The target was an AMP-binding protein from bacteria, and the sequence modelled may be a single domain of it. Proteins of this family typically use ATP to activate carboxylic acids. The binder was a 70-residue, helical miniprotein. The complexes and the binding outcomes described here alike came from a structure prediction model; nothing was measured, and whether any of these designs binds in reality is unknown.

Target sequence: YEDERLTYAELNRRANQLAHHLKGMGVGPEVRVGLCVERSLELVVSVLGILKAGGVYVPLDASYPLERLTWMKAEAGVALLVAQEKLADEVAAGGELVVCVDTEWGTQIALQPESTPVA

Starting binder sequence: SEERERLAKEFFSRVERIRERIKAMGASDEEKMALYLIVDYAIELFEEGFDEQAFRNLEQAENLLEMLER

Here is the predicted structure of the unmutated complex.
């Protein structure tokens, strides 16, 4: 019925929950977060969640060669990764902390407040 | 105030330019939605008085736009 409107409001609530989780992990101003999520509702939630936490996202395309991903992460100063579990191994070769938005949602992220984080 | 009005003009001019770029790009619907949501959040921040974060979010939208165009 109203799938587009539910998607907007639901995405915003889920982004707030992700933002609270990321803030608990140290994301805030000047913290760069690598993002590797395929086109999906999870992409929208992830982008907005990183920004609501106050962080700076760095898009990482998993189809890029590992050498290029390594250079991109190093040049941008990526401190933490937000990724889908199936892509995490391809982008986390440097031992970065990874939040797997698809597998950690129900156990960690969904427990967070749905309110907009304090900026 | 006069400074607030100048800041708002700069901010919303940048918003309009970004929206025109999003409309014109050949990105997927999900990618465009993400960009529009970033811009909408930046507007919310600006209206709430968080000017630095608002402009930073616009910069983030421009950076994502640039990366998707490559």
């Amino acid at each position: 019925y109203e799938d587009e409107r539910l998607t907007y409001a639901e995405l915003n609530r889920r982004a707030n929950q992700l933002a609270h989780h990321l803030k608990g992990m140290g994301v805030g101003p000047e913290v760069r977060v690598g993002l590797c999520v395929e086109r999906s509702l999870e992409l929208v939630v992830s982008v907005l969640g990183i920004l609501k936490a106050g962080g700076v996202y760095v898009p990482l395309d998993a189809s890029y060669p590992l050498e290029r991903l390594t250079w991109m992460k190093a040049e941008a100063g990526v401190a933490l990764l937000v990724a889908q579990e199936k892509l995490a191994d391809e982008v986390a070769a440097g031992g970065e902390l990874v939040v797997c938005v698809d597998t950690e949602w129900g156990t960690q992220i969904a427990l967070q407040p749905e309110s907009t984080p304090v900026a | 105030s006069e400074e607030r009005e100048r800041l708002a003009k700069e901010f919303f001019s940048r918003v309009e330019r970004i929206r025109e770029r999003i409309k014109a790009m050949g990105a997927s619907d999900e990618e465009k939605m993400a960009l529009y949501l970033i811009v909408d959040y930046a507007i919310e921040l600006f209206e709430e008085g968080f000017d630095e974060q608002a402009f930073r979010n616009l910069e983030q939208a421009e950076n994502l736009l640039e990366m998707l165009e490559r």

Residues are numbered along each chain as shown. The site on the target was largely nonpolar. Its helical part offered Tyr8, Leu11 and Asn12, together with a run from Leu41 to Lys52 that included Val44, Val47, Leu48 and Leu51. Strand residues Val56, Tyr57 and Pro59 lay beside it, and loop residues such as Arg39 and Ser40 added polar character at the edge.

The starting binder met this surface mainly with its second and third helices. From helix 2, Met33 touched Leu11, Ala34 touched Val44, Leu37 touched Tyr8, and Ile38 reached Val47 and Leu51, while Glu31 formed a salt bridge with Arg39. From helix 3, Asn57 lay against Leu51, Gln60 met Leu51 and Tyr57, and Met67 met Pro59. Each variant below was made from the template, meaning the best design up to that point, and was compared with it.

### Variant 1: Met33 to Lys

Changing the binder's Met33 to Lys, in helix 2, gave a variant predicted to bind far better than the starting design, and it became the template. Met33 had touched the target's Leu11; Lys33 kept that contact and added Tyr8. Elsewhere, the Glu31 salt bridge with Arg39 was lost, but Glu31 now met Ser40 and Leu41, and the backbone of Gly26 hydrogen-bonded to Arg39. A possible reason is that lysine's long hydrocarbon portion can cover nonpolar residues while its charged end stays in water.

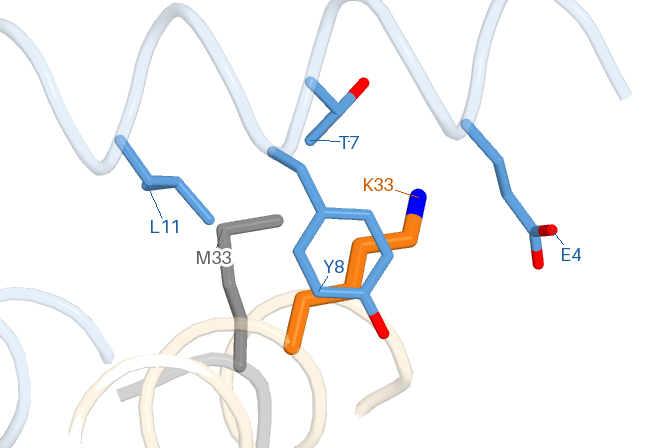
Close-up of Met33 to Lys near target residues Glu4, Thr7, Tyr8 and Leu11, with the old side chain gray, the new one orange and the target's residues blue; the old binder is laid onto the new pose. Each close-up shows one of several predicted models, with close polar atoms joined by dashes; only those that persist from model to model count as bonds in the text.

### Variant 2: Gln60 to Ile

With Gln60 of helix 3 changed to Ile, the modelled interaction got far weaker, and the template stayed as it was. Gln60 had lain against the target's Leu51, Val56 and Tyr57, and had hydrogen-bonded to Tyr57 twice over: through its own backbone, and from its side chain to the backbone of Tyr57. Ile60 kept the contacts with Leu51 and Tyr57 but neither hydrogen bond, and the backbone bond from Leu64 to Tyr57 disappeared too. Isoleucine's side chain cannot hydrogen-bond, which probably contributed.

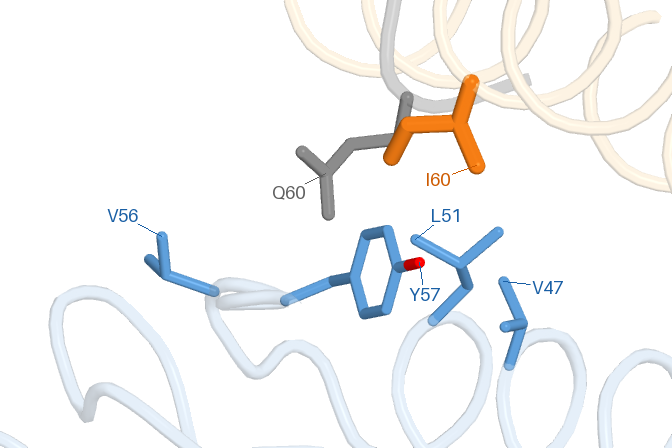
Close-up of Gln60 to Ile, with target residues Val47, Leu51, Val56 and Tyr57.

### Variant 3: Leu64 to Gly

The change of Leu64 to Gly, one helical turn beyond Gln60, produced a variant predicted to bind far worse; it was not carried forward. In the template, Leu64 filled a nonpolar patch formed by the target's Leu43, Val44 and Val47, and its backbone hydrogen-bonded to Tyr57. For Gly64 the model gave no placement reliable enough to read contacts from. Glycine has no side chain to cover that patch, a likely part of the loss.

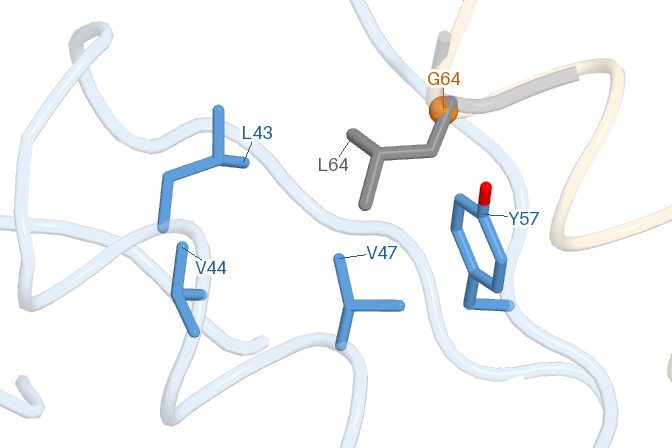
Close-up of Leu64 to Gly, with target residues Leu43, Val44, Val47 and Tyr57.

### Variant 4: Lys33 to Arg

Replacing Lys33 with Arg, another positively charged residue, was also predicted to make binding far worse, so Lys33 stayed in the template. Lys33 had touched the target's Tyr8 and Leu11. Arg33 held on to Tyr8 but exchanged Leu11 for Thr7, while Gly26 lost its backbone hydrogen bond to Arg39 and Glu31 its contact with Leu41. Positive charge alone therefore does not account for the preference for lysine; arginine's bulkier head group may have suited this spot less well.

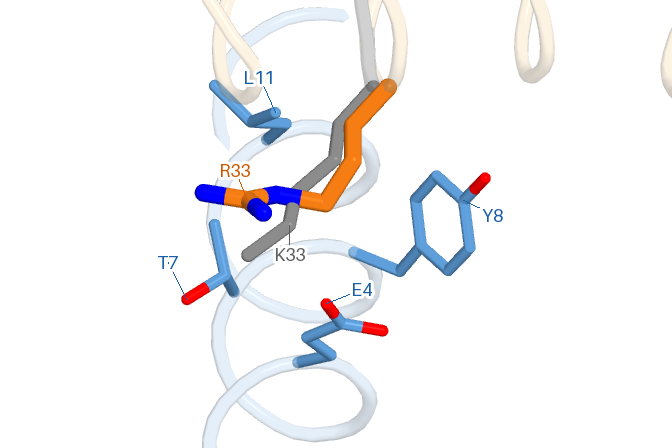
Close-up of Lys33 to Arg, with target residues Glu4, Thr7, Tyr8 and Leu11.

### Variant 5: Gln60 to Met

Gln60 to Met was predicted to bind far worse than the template, which was kept. Met60 retained every nonpolar contact of Gln60, with the target's Leu51, Val56 and Tyr57, and also the backbone hydrogen bond to Tyr57. What it lost was the bond from the side chain to the Tyr57 backbone. Glu31 regained a salt bridge with Arg39 but gave up Ser40 and Leu41. As methionine is similar in length to glutamine, the missing polar group is a plausible cause.

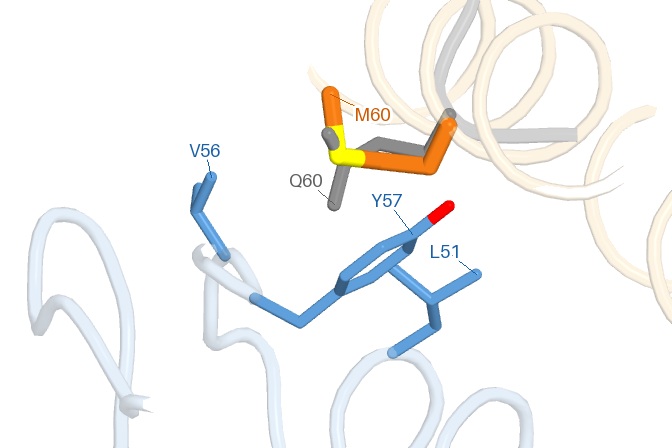
Close-up of Gln60 to Met, with target residues Leu51, Val56 and Tyr57.

### Variant 6: Leu37 to Phe and Gln60 to Asp

Two changes made together, Leu37 to Phe in helix 2 and Gln60 to Asp in helix 3, left the modelled interaction far weaker, and neither was kept. Leu37 had sat among the target's Tyr8, Leu11, Asn12 and Leu48, and Gln60 had made its usual contacts with Leu51, Val56 and Tyr57. The model could not place either new side chain dependably. Other replacements of Gln60 had also failed in prediction, so Asp60 might be enough to explain the result; the share due to Phe37 is unknown.

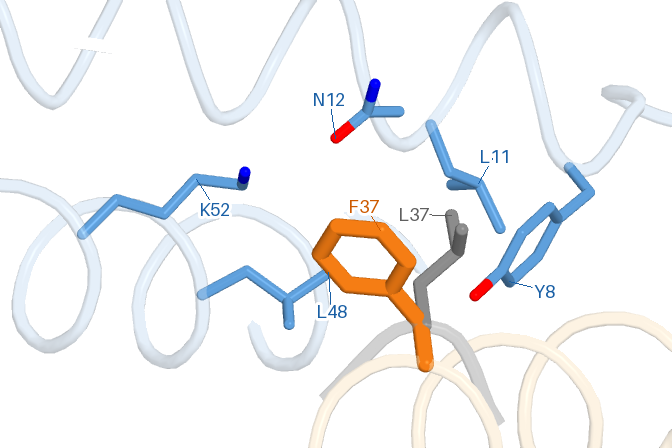
Close-up of Leu37 to Phe, with target residues Tyr8, Leu11, Asn12, Leu48 and Lys52.

### Variant 7: Ala34 to Phe

Ala34 to Phe, in the middle of the helix 2 face, was predicted to bind far worse, and Ala34 remained. The small alanine had rested on the target's Val44. Phe34 touched both Val44 and Val47, yet the binder moved on the target. Glu31 formed a salt bridge with Arg39 and Gln53 a side-chain hydrogen bond to the Leu51 backbone, while contacts of Glu30 with Leu41 and Glu31 with Ser40 were lost. The larger ring probably needed more room than this close-fitting position offered.

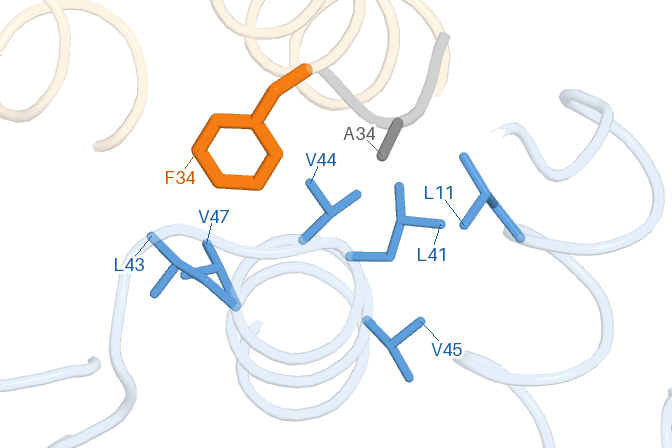
Close-up of Ala34 to Phe, with target residues Leu11, Leu41, Leu43, Val44, Val45 and Val47.

### Variant 8: Lys33 to Met and Ala34 to Val

Combining Lys33 to Met with Ala34 to Val gave a variant predicted to bind far worse, and the template was unchanged. The binder settled in a different pose. Met33 left the target's Tyr8 and Leu11 for Leu43, and Val34 met Leu43, Val47 and Tyr57 instead of Val44. Methionine at position 33 was the starting residue, already predicted to be far worse than lysine, so that reversal could account for the loss by itself. The effect of Val34 cannot be separated.

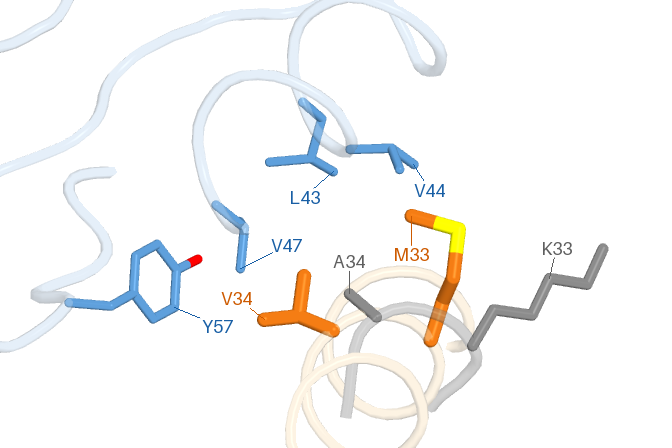
Close-up of Lys33 to Met and Ala34 to Val, with target residues Leu43, Val44, Val47 and Tyr57; the old binder is laid onto the new pose.

### Variant 9: Glu31 to Tyr

Changing Glu31 to Tyr, near the start of helix 2, made little difference: predicted binding was about level with the template, which stayed in place. Glu31 had touched the target's Ser40 and Leu41. Tyr31 touched both as well, and its side chain added a hydrogen bond to the Ser40 backbone. The backbone bond to Arg39 passed from Gly26 to Met67. Tyrosine can offer both a nonpolar ring and a polar hydroxyl, which may be why it served as well as glutamate.

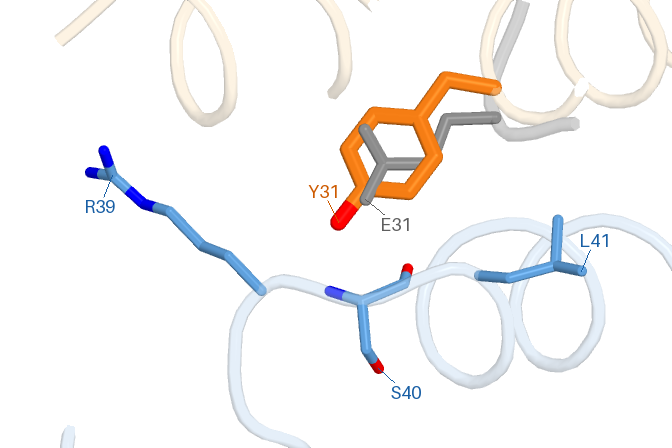
Close-up of Glu31 to Tyr, with target residues Arg39, Ser40 and Leu41.

### Variant 10: Ile38 to Thr

Ile38 to Thr, in helix 2, was predicted to bind far worse, and isoleucine was retained. Ile38 had nestled against the target's Val47 and Leu48. In a shifted pose, Thr38 instead met Leu51 and Tyr57 and hydrogen-bonded to Tyr57. That new bond did not compensate in the prediction. Threonine is smaller and more polar than isoleucine, so it was probably a poorer match for a nonpolar surface.

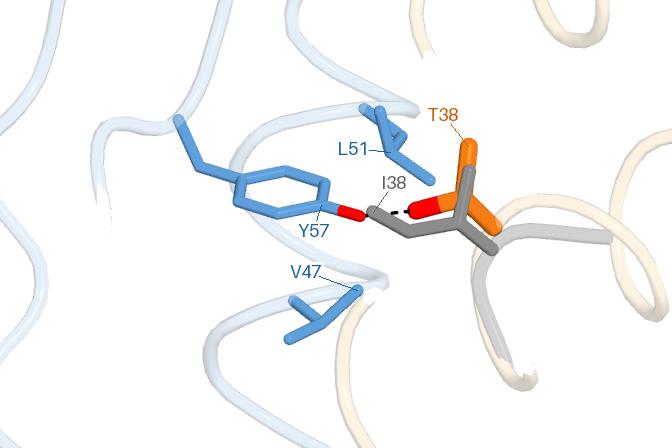
Close-up of Ile38 to Thr, with target residues Val47, Leu51 and Tyr57; the old binder is laid onto the new pose.

### Variant 11: Glu31 to His

Glu31 to His weakened the modelled interaction by a large margin, and the template was kept. His31, like Tyr31, made a side-chain hydrogen bond to the backbone of the target's Ser40, but it touched Val44 rather than Ser40 and Leu41. Leu35 also lost Val44, and Leu37 lost Asn12. The Gly26 bond to Arg39 vanished here just as it had with Tyr31, so its absence alone does not explain the drop. Histidine's smaller ring may have covered Leu41 less well than tyrosine's.

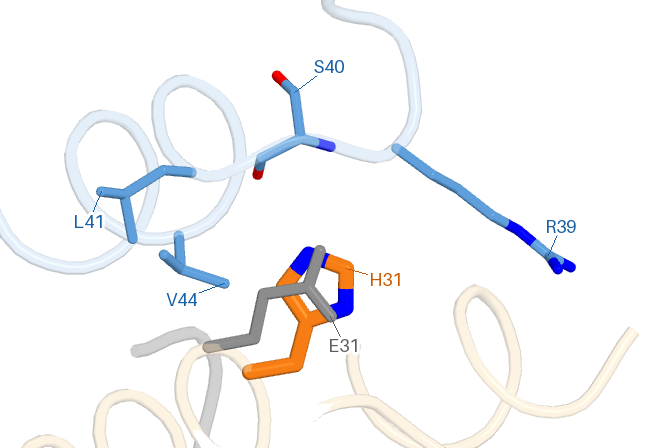
Close-up of Glu31 to His, with target residues Arg39, Ser40, Leu41 and Val44.

### Variant 12: Leu35 to Ile and Asn63 to Trp

Leu35 to Ile in helix 2 and Asn63 to Trp in helix 3, made together, were predicted to give far worse binding, and both were dropped. The binder adopted a different pose. Leu35 had rested on the target's Val44, whereas Ile35 had no lasting contact with the target. Asn63 had only grazed Tyr57, and Trp63 did little more, brushing Tyr57 and Val58. The large tryptophan may have disturbed the fit, but the pair does not show which change was responsible.

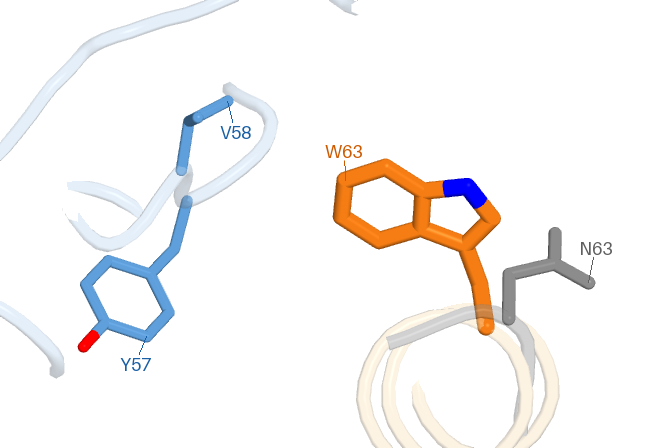
Close-up of Asn63 to Trp, with target residues Tyr57 and Val58; the old binder is laid onto the new pose.

### Variant 13: Glu30 to Tyr

With Glu30 changed to Tyr, at the start of helix 2, binding was predicted to be far worse, and Glu30 stayed. Glu30 had touched the target's Leu41; Tyr30 touched Leu41, Ser40 and Val44. Next to it, Glu31 lost Ser40 and Leu41 and formed a salt bridge with Arg39. The new residue thus gained contacts of its own, and the contact changes do not clearly explain so large a loss. Tyr30 may have crowded out Glu31.

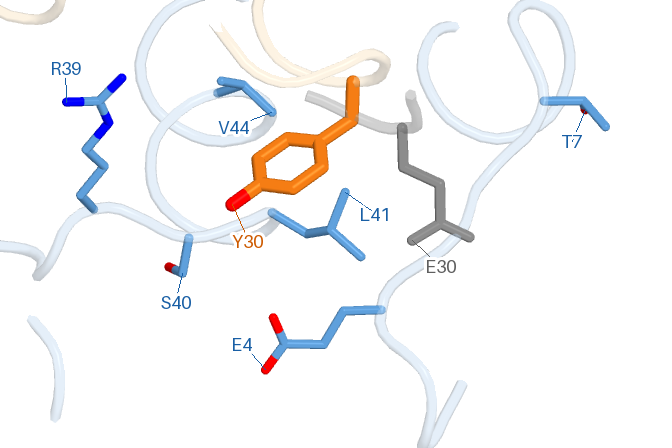
Close-up of Glu30 to Tyr, with target residues Glu4, Thr7, Arg39, Ser40, Leu41 and Val44.

### Variant 14: Leu35 to Met and Gln53 to Arg

Leu35 to Met in helix 2, paired with Gln53 to Arg in helix 3, was predicted to bind better than the template, and both changes were carried forward. Met35 kept the contact of Leu35 with the target's Val44. Gln53 had only skirted Leu51 and Gly54, while the side chain of Arg53 hydrogen-bonded to the Leu51 backbone. Met67 lost its contact with Leu43. The new bond is a plausible source of the gain, but the two changes were not tested apart.

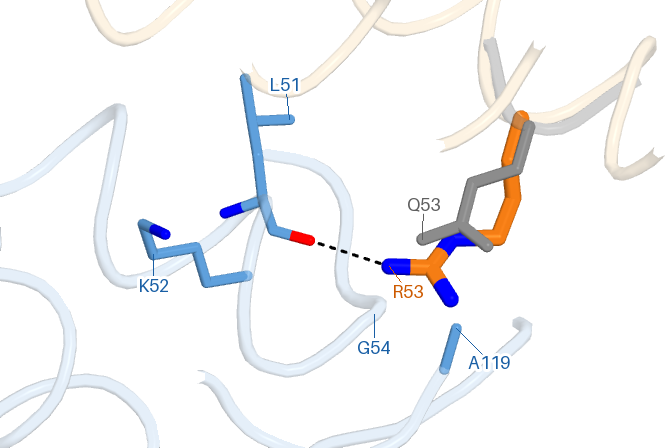
Close-up of Gln53 to Arg, with target residues Leu51, Lys52, Gly54 and Ala119.

### Variant 15: Tyr36 to Phe and Glu48 to Gln

Tyr36 to Phe and Glu48 to Gln, both in helix 2, left predicted binding about the same, and the template from Variant 14 stood. Residue 36 grazed the target's Tyr8 before and after, and residue 48 did likewise with Ala119. One change removed a hydroxyl and the other a negative charge, at positions where the binder had little hold on the target.

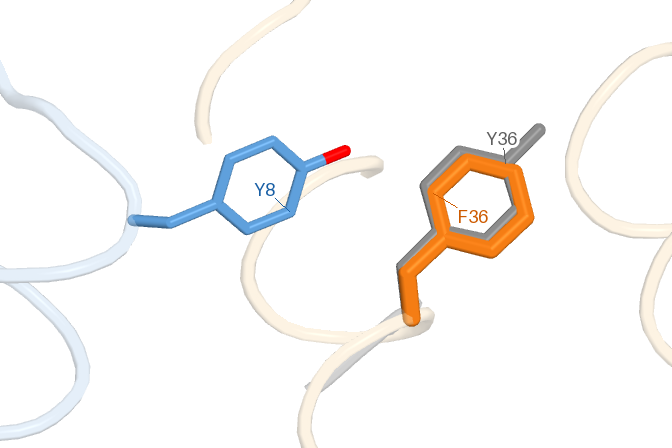
Close-up of Tyr36 to Phe, with target residue Tyr8.

### Variant 16: Lys9 to Arg

Lys9 to Arg, in helix 1, was predicted to bind about as well as the template, which was not replaced. Neither side chain had a lasting contact with the target, and both carry a positive charge, so a neutral result is unsurprising.

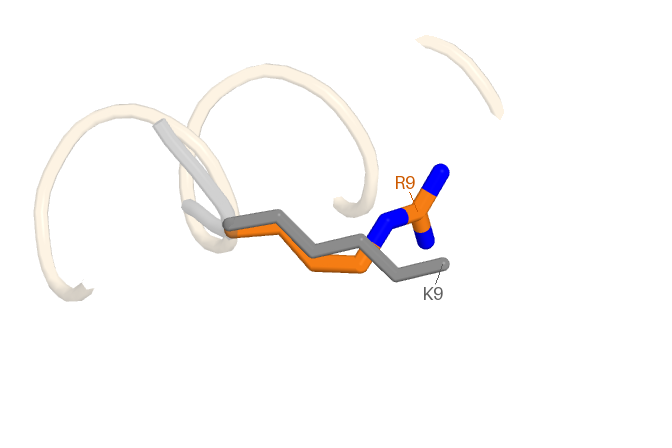
Close-up of Lys9 to Arg, with no target residue near enough to be drawn.

### Variant 17: Glu20 to Lys

Reversing a charge in helix 1, by changing Glu20 to Lys, hardly altered the predicted binding, and Glu20 was kept. Neither residue held a contact with the target. Elsewhere, the side chain of Glu30 gained a hydrogen bond to the backbone of the target's Arg5, without a noticeable benefit. Distance from the target probably explains why the charge mattered so little.

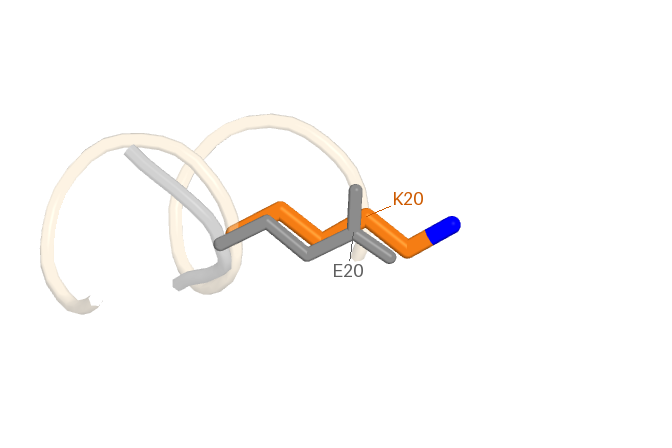
Close-up of Glu20 to Lys, with no target residue near enough to be drawn.

### Variant 18: Tyr36 to Phe

Tyr36 to Phe, now made alone, was again predicted to bind about as well as the template, and tyrosine stayed. Both side chains made only slight contact with the target's Tyr8. The tyrosine hydroxyl therefore appears to contribute little. Since the pair in Variant 15 was also neutral, Gln48 showed no marked effect when added to Phe36.

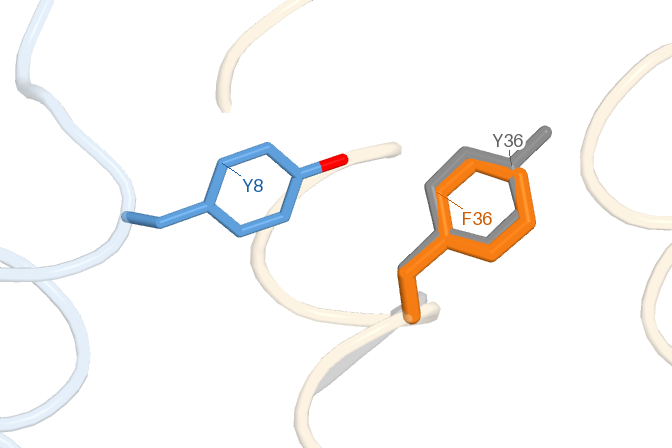
Close-up of Tyr36 to Phe as a single change, with target residue Tyr8.

### Variant 19: Asn57 to Ile

Asn57 to Ile, in helix 3, was predicted to bind worse, and the template kept its asparagine. Both residues touched the target's Leu51, so the direct contact does not explain the result. Nearby, however, Ile38 lost Val47 and Arg56 lost Val56. The bulkier, nonpolar isoleucine may have disturbed its neighbours.

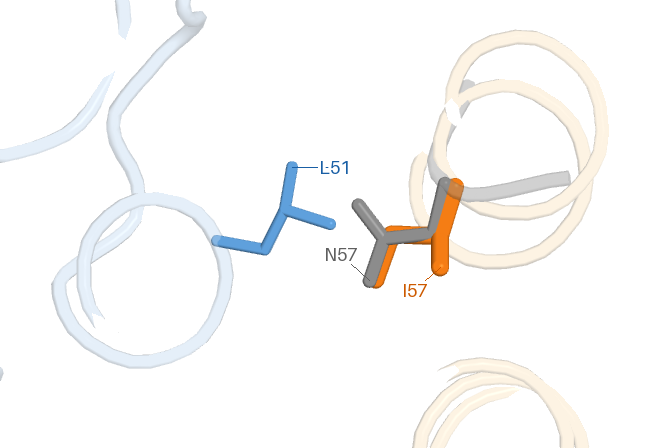
Close-up of Asn57 to Ile, with target residue Leu51.

### Final design and what the target favors

The best design was therefore the one from Variant 14, which differed from the starting binder by Met33 to Lys, Leu35 to Met and Gln53 to Arg. It was predicted to bind far better than the start, and the model placed its interface with confidence.

Final binder sequence: SEERERLAKEFFSRVERIRERIKAMGASDEEKKAMYLIVDYAIELFEEGFDERAFRNLEQAENLLEMLER

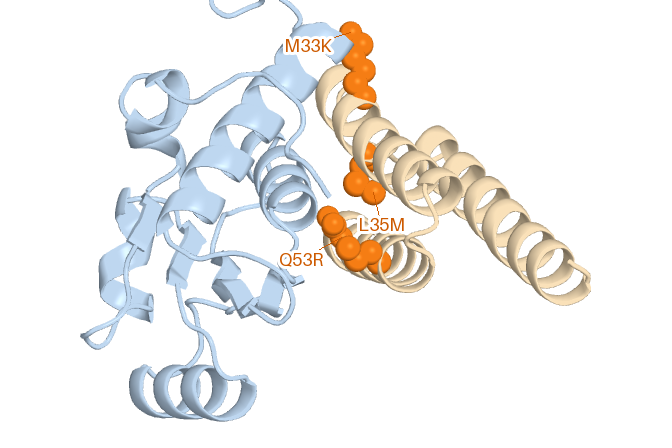
The whole final complex, with the target pale blue, the binder pale orange, and the side chains that differ from the start shown as orange spheres.

The predictions favor a binder that lays two helices over the target's nonpolar groove and satisfies the exposed backbone at its edges. Leu37, Ile38 and Leu64 carried much of the nonpolar contact, reaching Tyr8, Leu11, Val44, Val47 and Leu48 among others. Thr38 and Gly64 were each predicted to be far worse, so these two positions call for a sizeable nonpolar side chain. Phe37 was tried only alongside Asp60 and remains unjudged. Position 34, against Val44, favored small alanine over phenylalanine; valine was tested only together with Met33.

Position 60 favored glutamine, which combines contact with Leu51, Val56 and Tyr57 with a side-chain hydrogen bond to the Tyr57 backbone. Isoleucine and methionine each lost that bond and fared far worse. Position 33, beside Tyr8 and Leu11, favored lysine specifically, over both methionine and arginine. Near Ser40 and Leu41, position 31 accepted glutamate or tyrosine but not histidine, while position 30 favored glutamate over tyrosine. Asparagine was preferred to isoleucine at position 57.

Met35 and Arg53 are favored as a pair, with their separate contributions unresolved. Positions 9, 20 and 36 tolerated the changes tried and offer little leverage. What the predictions advise against is adding bulk at position 34, giving up the polar side chain at position 60, or judging a change by its own new contacts alone: several variants gained contacts and were still predicted to bind far worse.